The target is a response regulator from Caulobacterales.

Target sequence: MTAAAPLDVLIVEDEVLLAFELGFLVRESGCREVGHAMTSEEAVELARSLTPDLALVDVHLRDGPTGVEVARRIAQDCGAVVLFMTANVKRLPADFAGACGVIGKPYSEHAVKMALIFLQACLRDGQAPGPPPLGLTLSPAFQDRWGGMAQAG

Starting minibinder sequence: SVEIIMEFVLAILQLAAKMKKKGKKAVKVFKEIAKEFLKNALKDGGDPKDYEEYKKKAIEMYEEYKKEHGKDEDIEELIEELLELFN

Folding the sequences together gives this model.
């Protein structure tokens, strides 16, 4: 277990109140918000310049429903883990655009905190501390690594 | 734009009352996060030519906040600190 340095989190959300609430939850969960973007181009630029560990990404941004493209670009080009936070989970592609998972809107503060704590452990330890918390759905690609089902066997 | 920056000020005020109910420690943390939140918004989309308008609108928003939530020294201090970012 490494030192408890906070994870750097980029928030990609066009609703300013939600982004601010997420920033507060990120801090309460032991992470650090390093940036906030409301459009797809801002999100990719910040991900490149700030090199976050984690990006919280909504599908609907100020420049349209561009969040899936943002997630793919960030996951592929910037090395950040992406978590979707969206009202319409069914609009996600089958591969989650390379993201680790999704939390559906509306979400509770508790669900967000539990997901962030879970992801911190996954990123720090390279393995899940247990099954993903309620409210967090892992992508197929990340289910094998972080699903927690086969850890003992 | 002015509208975008004012969205950030409004979001800060909308969450302020909730944070007051969580107690003094929550308010202290909230004030630091709110200042950084607005600083970053100004860096990304602020225009110094509009700073006087930002101040005017932020003051108007705080007057509306007070009508709904009452006067509060911690929130008034926060607003003064936010207004300093528009200098």
């Amino acid at each position: 277990m490494t030192a408890a340095a906070p994870l750097d989190v980029l928030i990609v959300e066009d609703e300013v109140l939600l982004a601010f609430e997420l920033g507060f939850l990120v801090r309460e969960s032991g992470c650090r918000e390093v940036g906030h973007a409301m459009t797809s181009e801002e999100a990719v630029e910040l991900a490149r310049s700030l090199t976050p560990d984690l990006a919280l990404v909504d599908v609907h941004l100020r420049d349209g429903p561009t969040g899936v493209e943002v997630a793919r670009r960030i996951a592929q080009d910037c090395g950040a883990v992406v978590l979707f936070m969206t009202a319409n989970v069914k609009r996600l592609p089958a591969d989650f655009a390379g993201a680790c998972g999704v939390i559906g809107k509306p979400y509770s503060e508790h669900a967000v905190k539990m997901a962030l704590i879970f992801l911190q452990a996954c990123l720090r330890d390279g393995q899940a501390p247990g099954p993903p918390p309620l409210g967090l759905t892992l992508s197929p690609a990340f289910q094998d690594r972080w699903g927690g089902m086969a850890q003992a066997g | 734009s002015v509208e975008i920056i004012m969205e950030f000020v409004l979001a800060i005020l909308q969450l302020a009352a909730k944070m007051k109910k969580k107690g003094k420690k929550a308010v202290k943390v909230f004030k630091e996060i709110a200042k950084e939140f607005l600083k970053n918004a100004l860096k990304d989309g602020g225009d110094p030519k509009d700073y006087e308008e930002y101040k005017k609108k932020a003051i108007e928003m705080y007057e509306e906040y007070k009508k709904e939530h009452g006067k509060d020294e911690d929130i008034e201090e926060l607003i003064e600190e936010l207004l300093e970012l528009f200098n």

All structures and binding effects described here are computed, and would need to be confirmed by experiment.

The first candidate, A26V in the binder's second helix, is strongly disfavored by the calculation. Ala26 only grazes the target's Phe24, and with valine in its place the binder cannot be positioned reliably. So slight a contact does not explain so large a penalty. The starting design remains the best design so far.

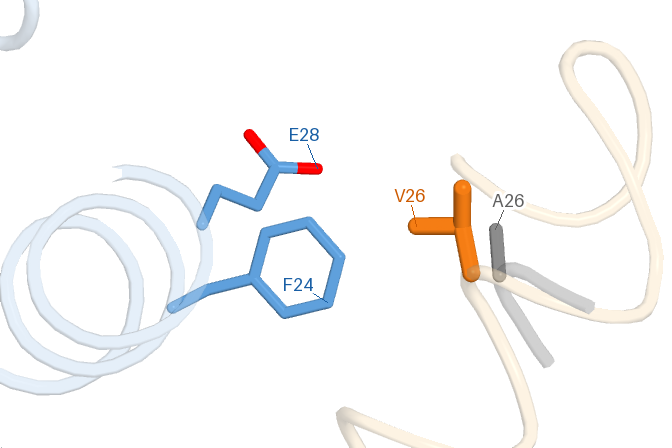
A26V is overlaid on the earlier design's pose, with the old side chain in gray, the new one in orange and target residues Phe24 and Glu28 in blue. In every panel, a dashed line is a polar contact in that particular model; the text goes by what most predictions agree on, which may be fewer bonds.

F8L, in the binder's first helix, is predicted to impair binding severely. Phe8 rests against the target's Val16, His36 and Met38, whereas the leucine variant has no dependable bound structure. A smaller, branched side chain probably cannot cover this patch as a flat aromatic ring does. Phe8 stays.

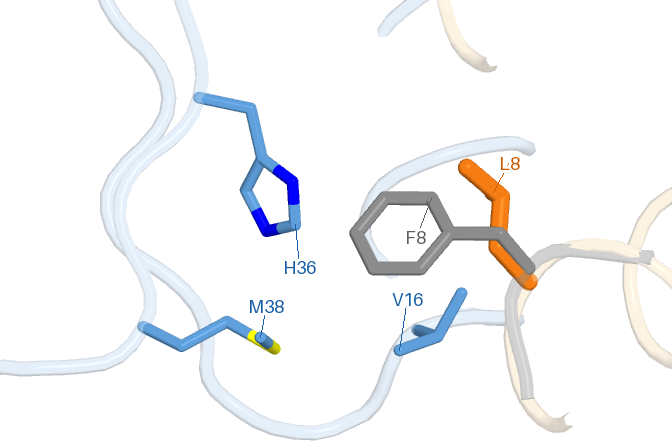
F8L is overlaid on the earlier design's pose, beside target residues Val16, His36 and Met38.

The mutation D44R, in the second helix, is expected to enhance affinity. Asp44 hardly reaches the target's His36. Arginine hydrogen-bonds to that histidine, including its backbone, and forms a salt bridge with the target's Glu42. Elsewhere, the binder's Val29 gains contact with the target's Phe24. A long, positive hydrogen-bond donor seems to suit this site better than a short acid. This candidate becomes the best design so far, and Arg44 is carried forward.

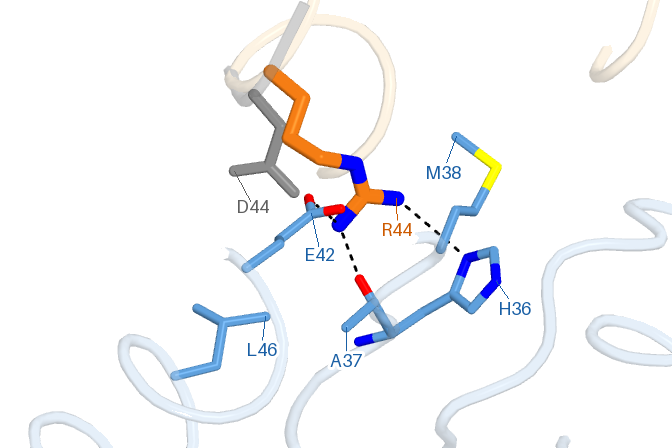
D44R is shown with target residues His36, Ala37, Met38, Glu42 and Leu46.

With A26T, predicted binding is about the same as for the best design so far. Threonine brushes the target's Phe24 just as alanine does, while the binder's Val29 loses its contact with that ring. Threonine resembles valine in size and branching, so shape alone is unlikely to explain the A26V result, although that candidate also lacks Arg44. Alanine is retained.

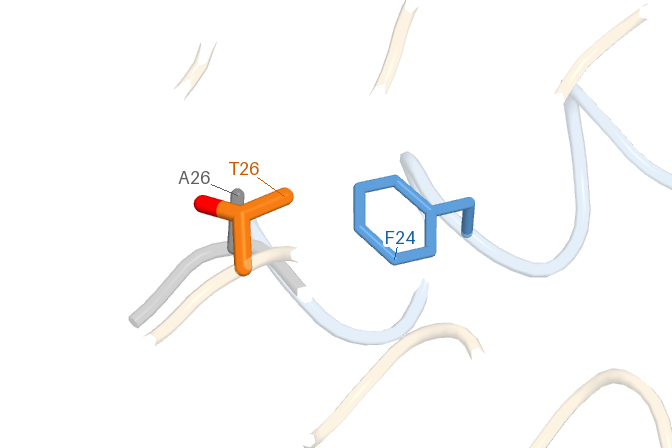
A26T is shown next to the target's Phe24.

The calculation heavily disfavors F8N. In the best design so far, Phe8 lies against the target's Val16 and Met38, but asparagine manages only a glancing contact with Val16. A new contact between the binder's Leu15 and the target's Leu17 does not compensate. Together with F8L, this suggests that the site needs a broad nonpolar face, which a small polar amide cannot supply. The mutation is dropped.

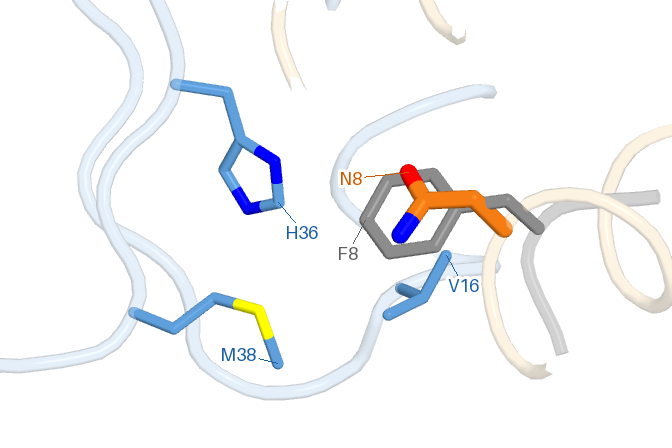
F8N is shown with target residues Val16, His36 and Met38.

A11I, in the first helix, is expected to reduce affinity sharply. Ala11 already meets the target's Val16 and Leu17 with nothing more than a methyl group, and the isoleucine variant yields no trustworthy complex. The likely reason is that the helix runs too close to the target here to admit a bulky side chain, even a hydrophobic one. Ala11 is kept.

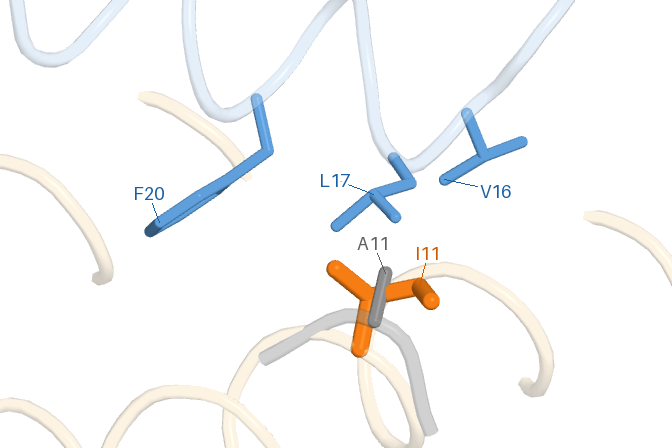
A11I is shown with target residues Val16, Leu17 and Phe20.

E7W, a turn earlier on the same helix, is predicted to impair binding greatly. Glu7 makes only light contact with the target's Val16 in the best design so far, though it pairs with the target's Arg62 in the starting design. With tryptophan, the binding arrangement is uncertain. The large ring may be hard to accommodate here, but there are no reliable contacts to confirm this. The candidate is set aside.

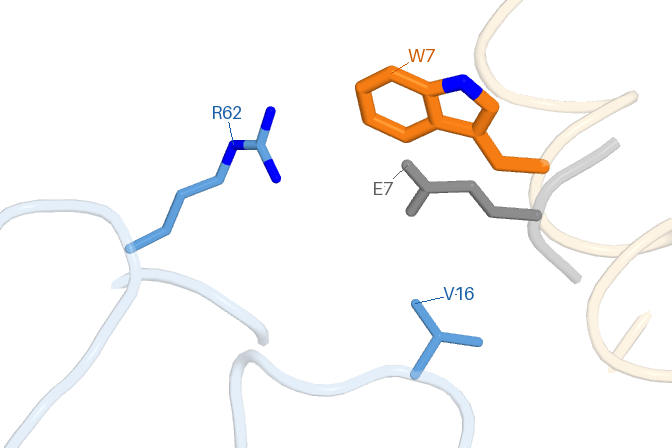
E7W is shown with target residues Val16 and Arg62.

F8Y is disfavored by the calculation, though less severely than F8L or F8N. Tyrosine preserves the contacts of Phe8 with the target's Val16 and Met38, and adds both packing and a hydrogen bond with the target's His36. These gains do not explain the decline. One possibility is that the ring supplies the shape the site needs, while partly burying the hydroxyl costs more than its hydrogen bond returns. Phenylalanine remains in place.

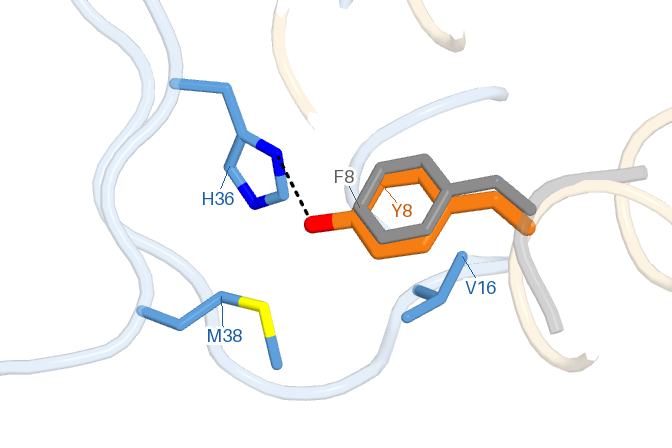
F8Y is shown with target residues Val16, His36 and Met38.

M19L, in the first helix, leaves expected affinity essentially unchanged. Met19 leans on the target's Phe24, whereas leucine makes no lasting contact with the target, and the binder's Val29 also loses touch with Phe24. These particular contacts therefore appear to contribute little. The mutation is not carried forward.

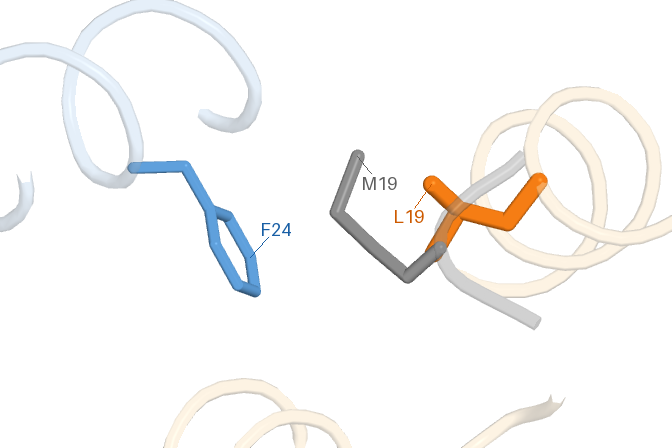
M19L is shown with the target's Phe24.

The calculation neither favors nor disfavors Q14L, also in the first helix. Glutamine and leucine both sit against the target's Leu17. The binder's Leu15 now reaches Leu17 too, while its Lys22 loses a salt bridge to the target's Glu109. The gain and loss may cancel, or both may be minor. The best design so far keeps Gln14.

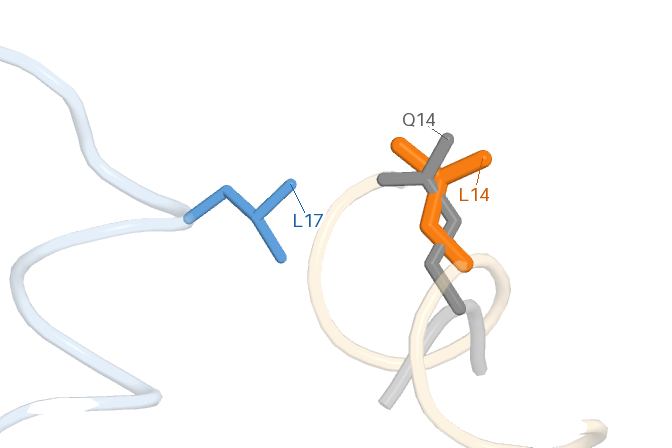
Q14L is shown beside the target's Leu17.

I12G, in the middle of the first helix, is predicted to improve binding by a wide margin. Ile12 presses against the target's Phe20, which glycine scarcely contacts. However, the binder's Phe8 and Ala11 now both meet Phe20, and its Leu15 reaches the target's Leu17, although its Ile33 loses contact with Phe20. The isoleucine seems to have been in the way, and removing it plausibly lets the target's ring settle closer to the first helix. Glycine usually costs some helix stability, but here the better fit appears to matter more. This candidate, with Gly12 and Arg44, is now the best design so far.

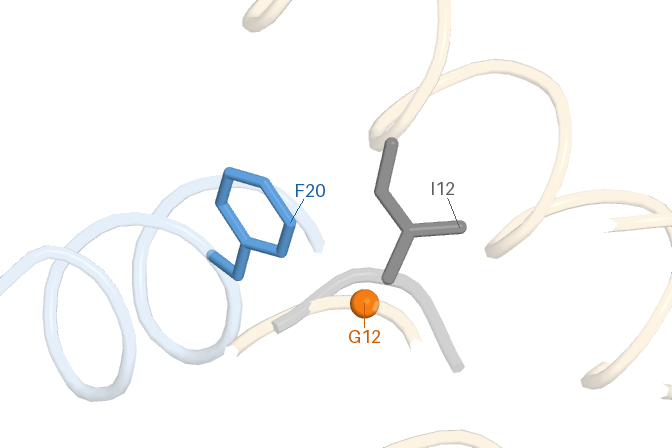
I12G is shown next to the target's Phe20.

For E36A, in the second helix, no appreciable change in affinity is expected. The binder's Glu36 forms a salt bridge with the target's Arg27 but also lies near the target's negatively charged Glu33. Alanine has only a faint contact with Glu33. Removing an attraction and a repulsion together may leave the balance where it was. Glu36 is retained.

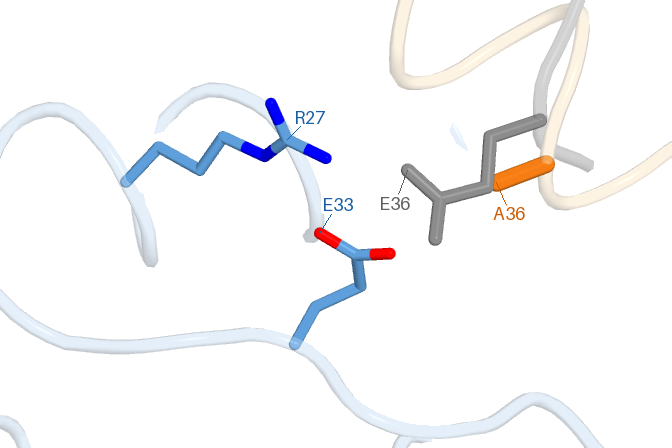
E36A is shown with target residues Arg27 and Glu33.

I33V, in the same helix, has little effect on predicted binding. The binder's Ile33 contacts the target's Phe24 and Arg27. Valine keeps Arg27 and exchanges Phe24 for the target's Gly23, which the binder's Phe37 now also reaches. The surface seems able to repack around a slightly smaller hydrophobic residue without net benefit, and the best design so far is unchanged.

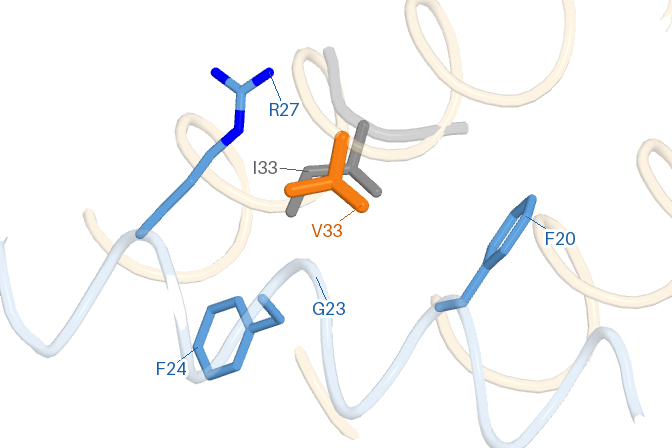
I33V is shown with target residues Phe20, Gly23, Phe24 and Arg27.

The calculation favors F30A, a turn earlier in the second helix. Phe30 lies against the target's Phe20, while alanine merely skims the target's Phe24. The binder's Ile33 regains contact with Phe20. On the other hand, the binder's Leu15, Lys22 and Ala34 lose their contacts with the target's Leu17, Phe24 and Phe20, respectively. The contacts alone do not make the benefit obvious, but as with I12G, less bulk may let the helices fit more comfortably around Phe20. Ala30 joins Gly12 and Arg44 in the best design so far.

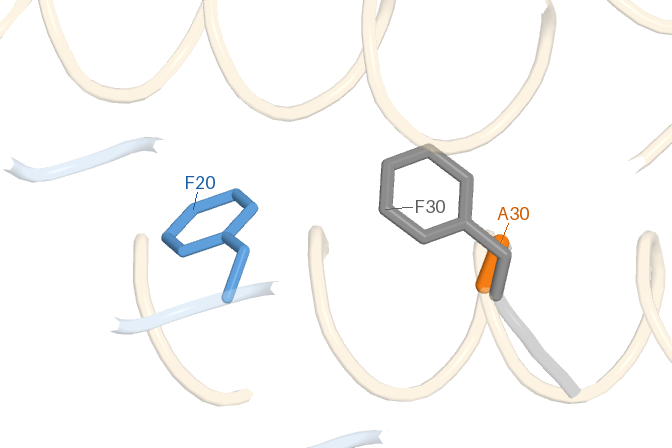
F30A is shown with the target's Phe20.

Predicted binding holds steady with I5M, near the start of the first helix. Neither isoleucine nor methionine makes persistent contact with the target, so this exchange of hydrophobic residues probably has little bearing on the interface. Ile5 stays.

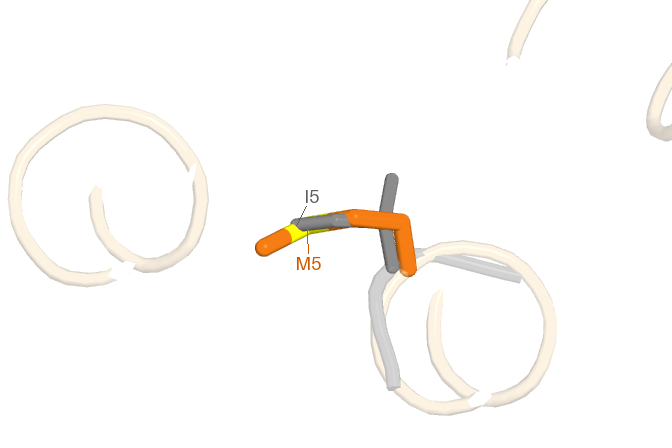
I5M is shown alone, with no target residue near enough to be drawn.

E7D is expected neither to enhance nor to reduce affinity. In the best design so far, Glu7 rests on the target's Val16 and forms a salt bridge with the target's Arg62. The shorter aspartate keeps the Val16 contact but loses the bridge. That ion pair thus appears dispensable, which points to bulk as the likelier problem with E7W. Glutamate is kept.

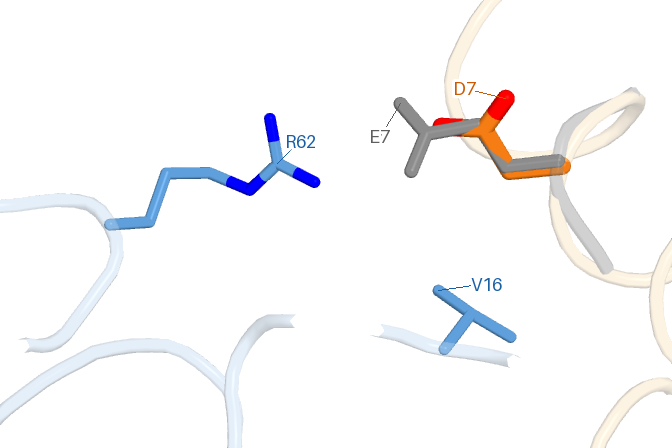
E7D is shown with target residues Val16 and Arg62.

A26K comes out about level with the best design so far in the calculation. Ala26 now sits against the target's Phe24, and lysine preserves that contact while adding a salt bridge to the target's Glu28. The binder's Arg44 also gains contact with the target's Leu46. The new ion pair may only just repay the cost of ordering and partly desolvating a flexible side chain. The mutation is not adopted.

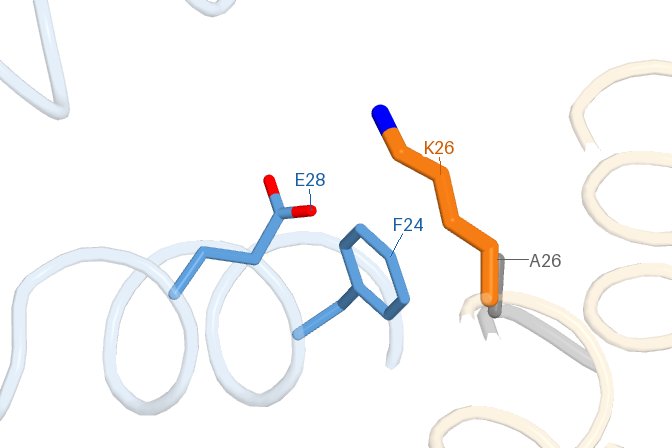
A26K is shown with target residues Phe24 and Glu28.

The best design overall combines D44R, I12G and F30A, and is predicted to bind far better than the starting design, with a confidently modelled interface.

Final sequence: SVEIIMEFVLAGLQLAAKMKKKGKKAVKVAKEIAKEFLKNALKRGGDPKDYEEYKKKAIEMYEEYKKEHGKDEDIEELIEELLELFN

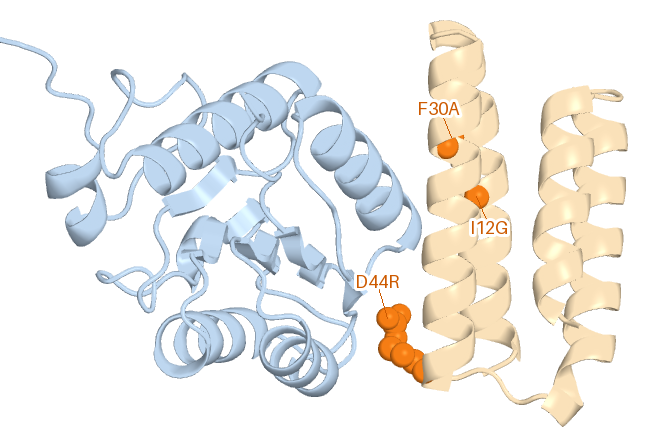
The whole final complex is shown with the target in pale blue, the binder in pale orange and the side chains that differ from the start as orange spheres.

The predictions favor a binder whose first two helices surround the target's Phe20 while leaving it room. The binder's Phe8, Ala11, Leu15, Ile33 and Phe37 provide the hydrophobic contact with that ring, while positions 12 and 30 do better with glycine and alanine than with their bulky starting residues. Position 8, which also covers the target's Val16, His36 and Met38, prefers phenylalanine to leucine, asparagine and even tyrosine. Position 11, close against the target's Val16 and Leu17, appears to need a small side chain, and position 33 accepts either isoleucine or valine.

Among the polar positions, the predictions favor arginine over aspartate at binder position 44. Its hydrogen bond to the backbone of the target's His36 persists in the final design, whereas its salt bridge to the target's Glu42 does not. Removing a salt bridge at binder position 7 or 36, or adding one at 26, makes little computed difference, as do the mutations tried at 5, 14 and 19. The choices to avoid are crowding the target's Phe20, replacing the binder's Phe8, adding bulk at position 11 and placing tryptophan at 7. Valine at 26 also calls for caution, although threonine and lysine are tolerated there in later designs and its predicted penalty remains unexplained.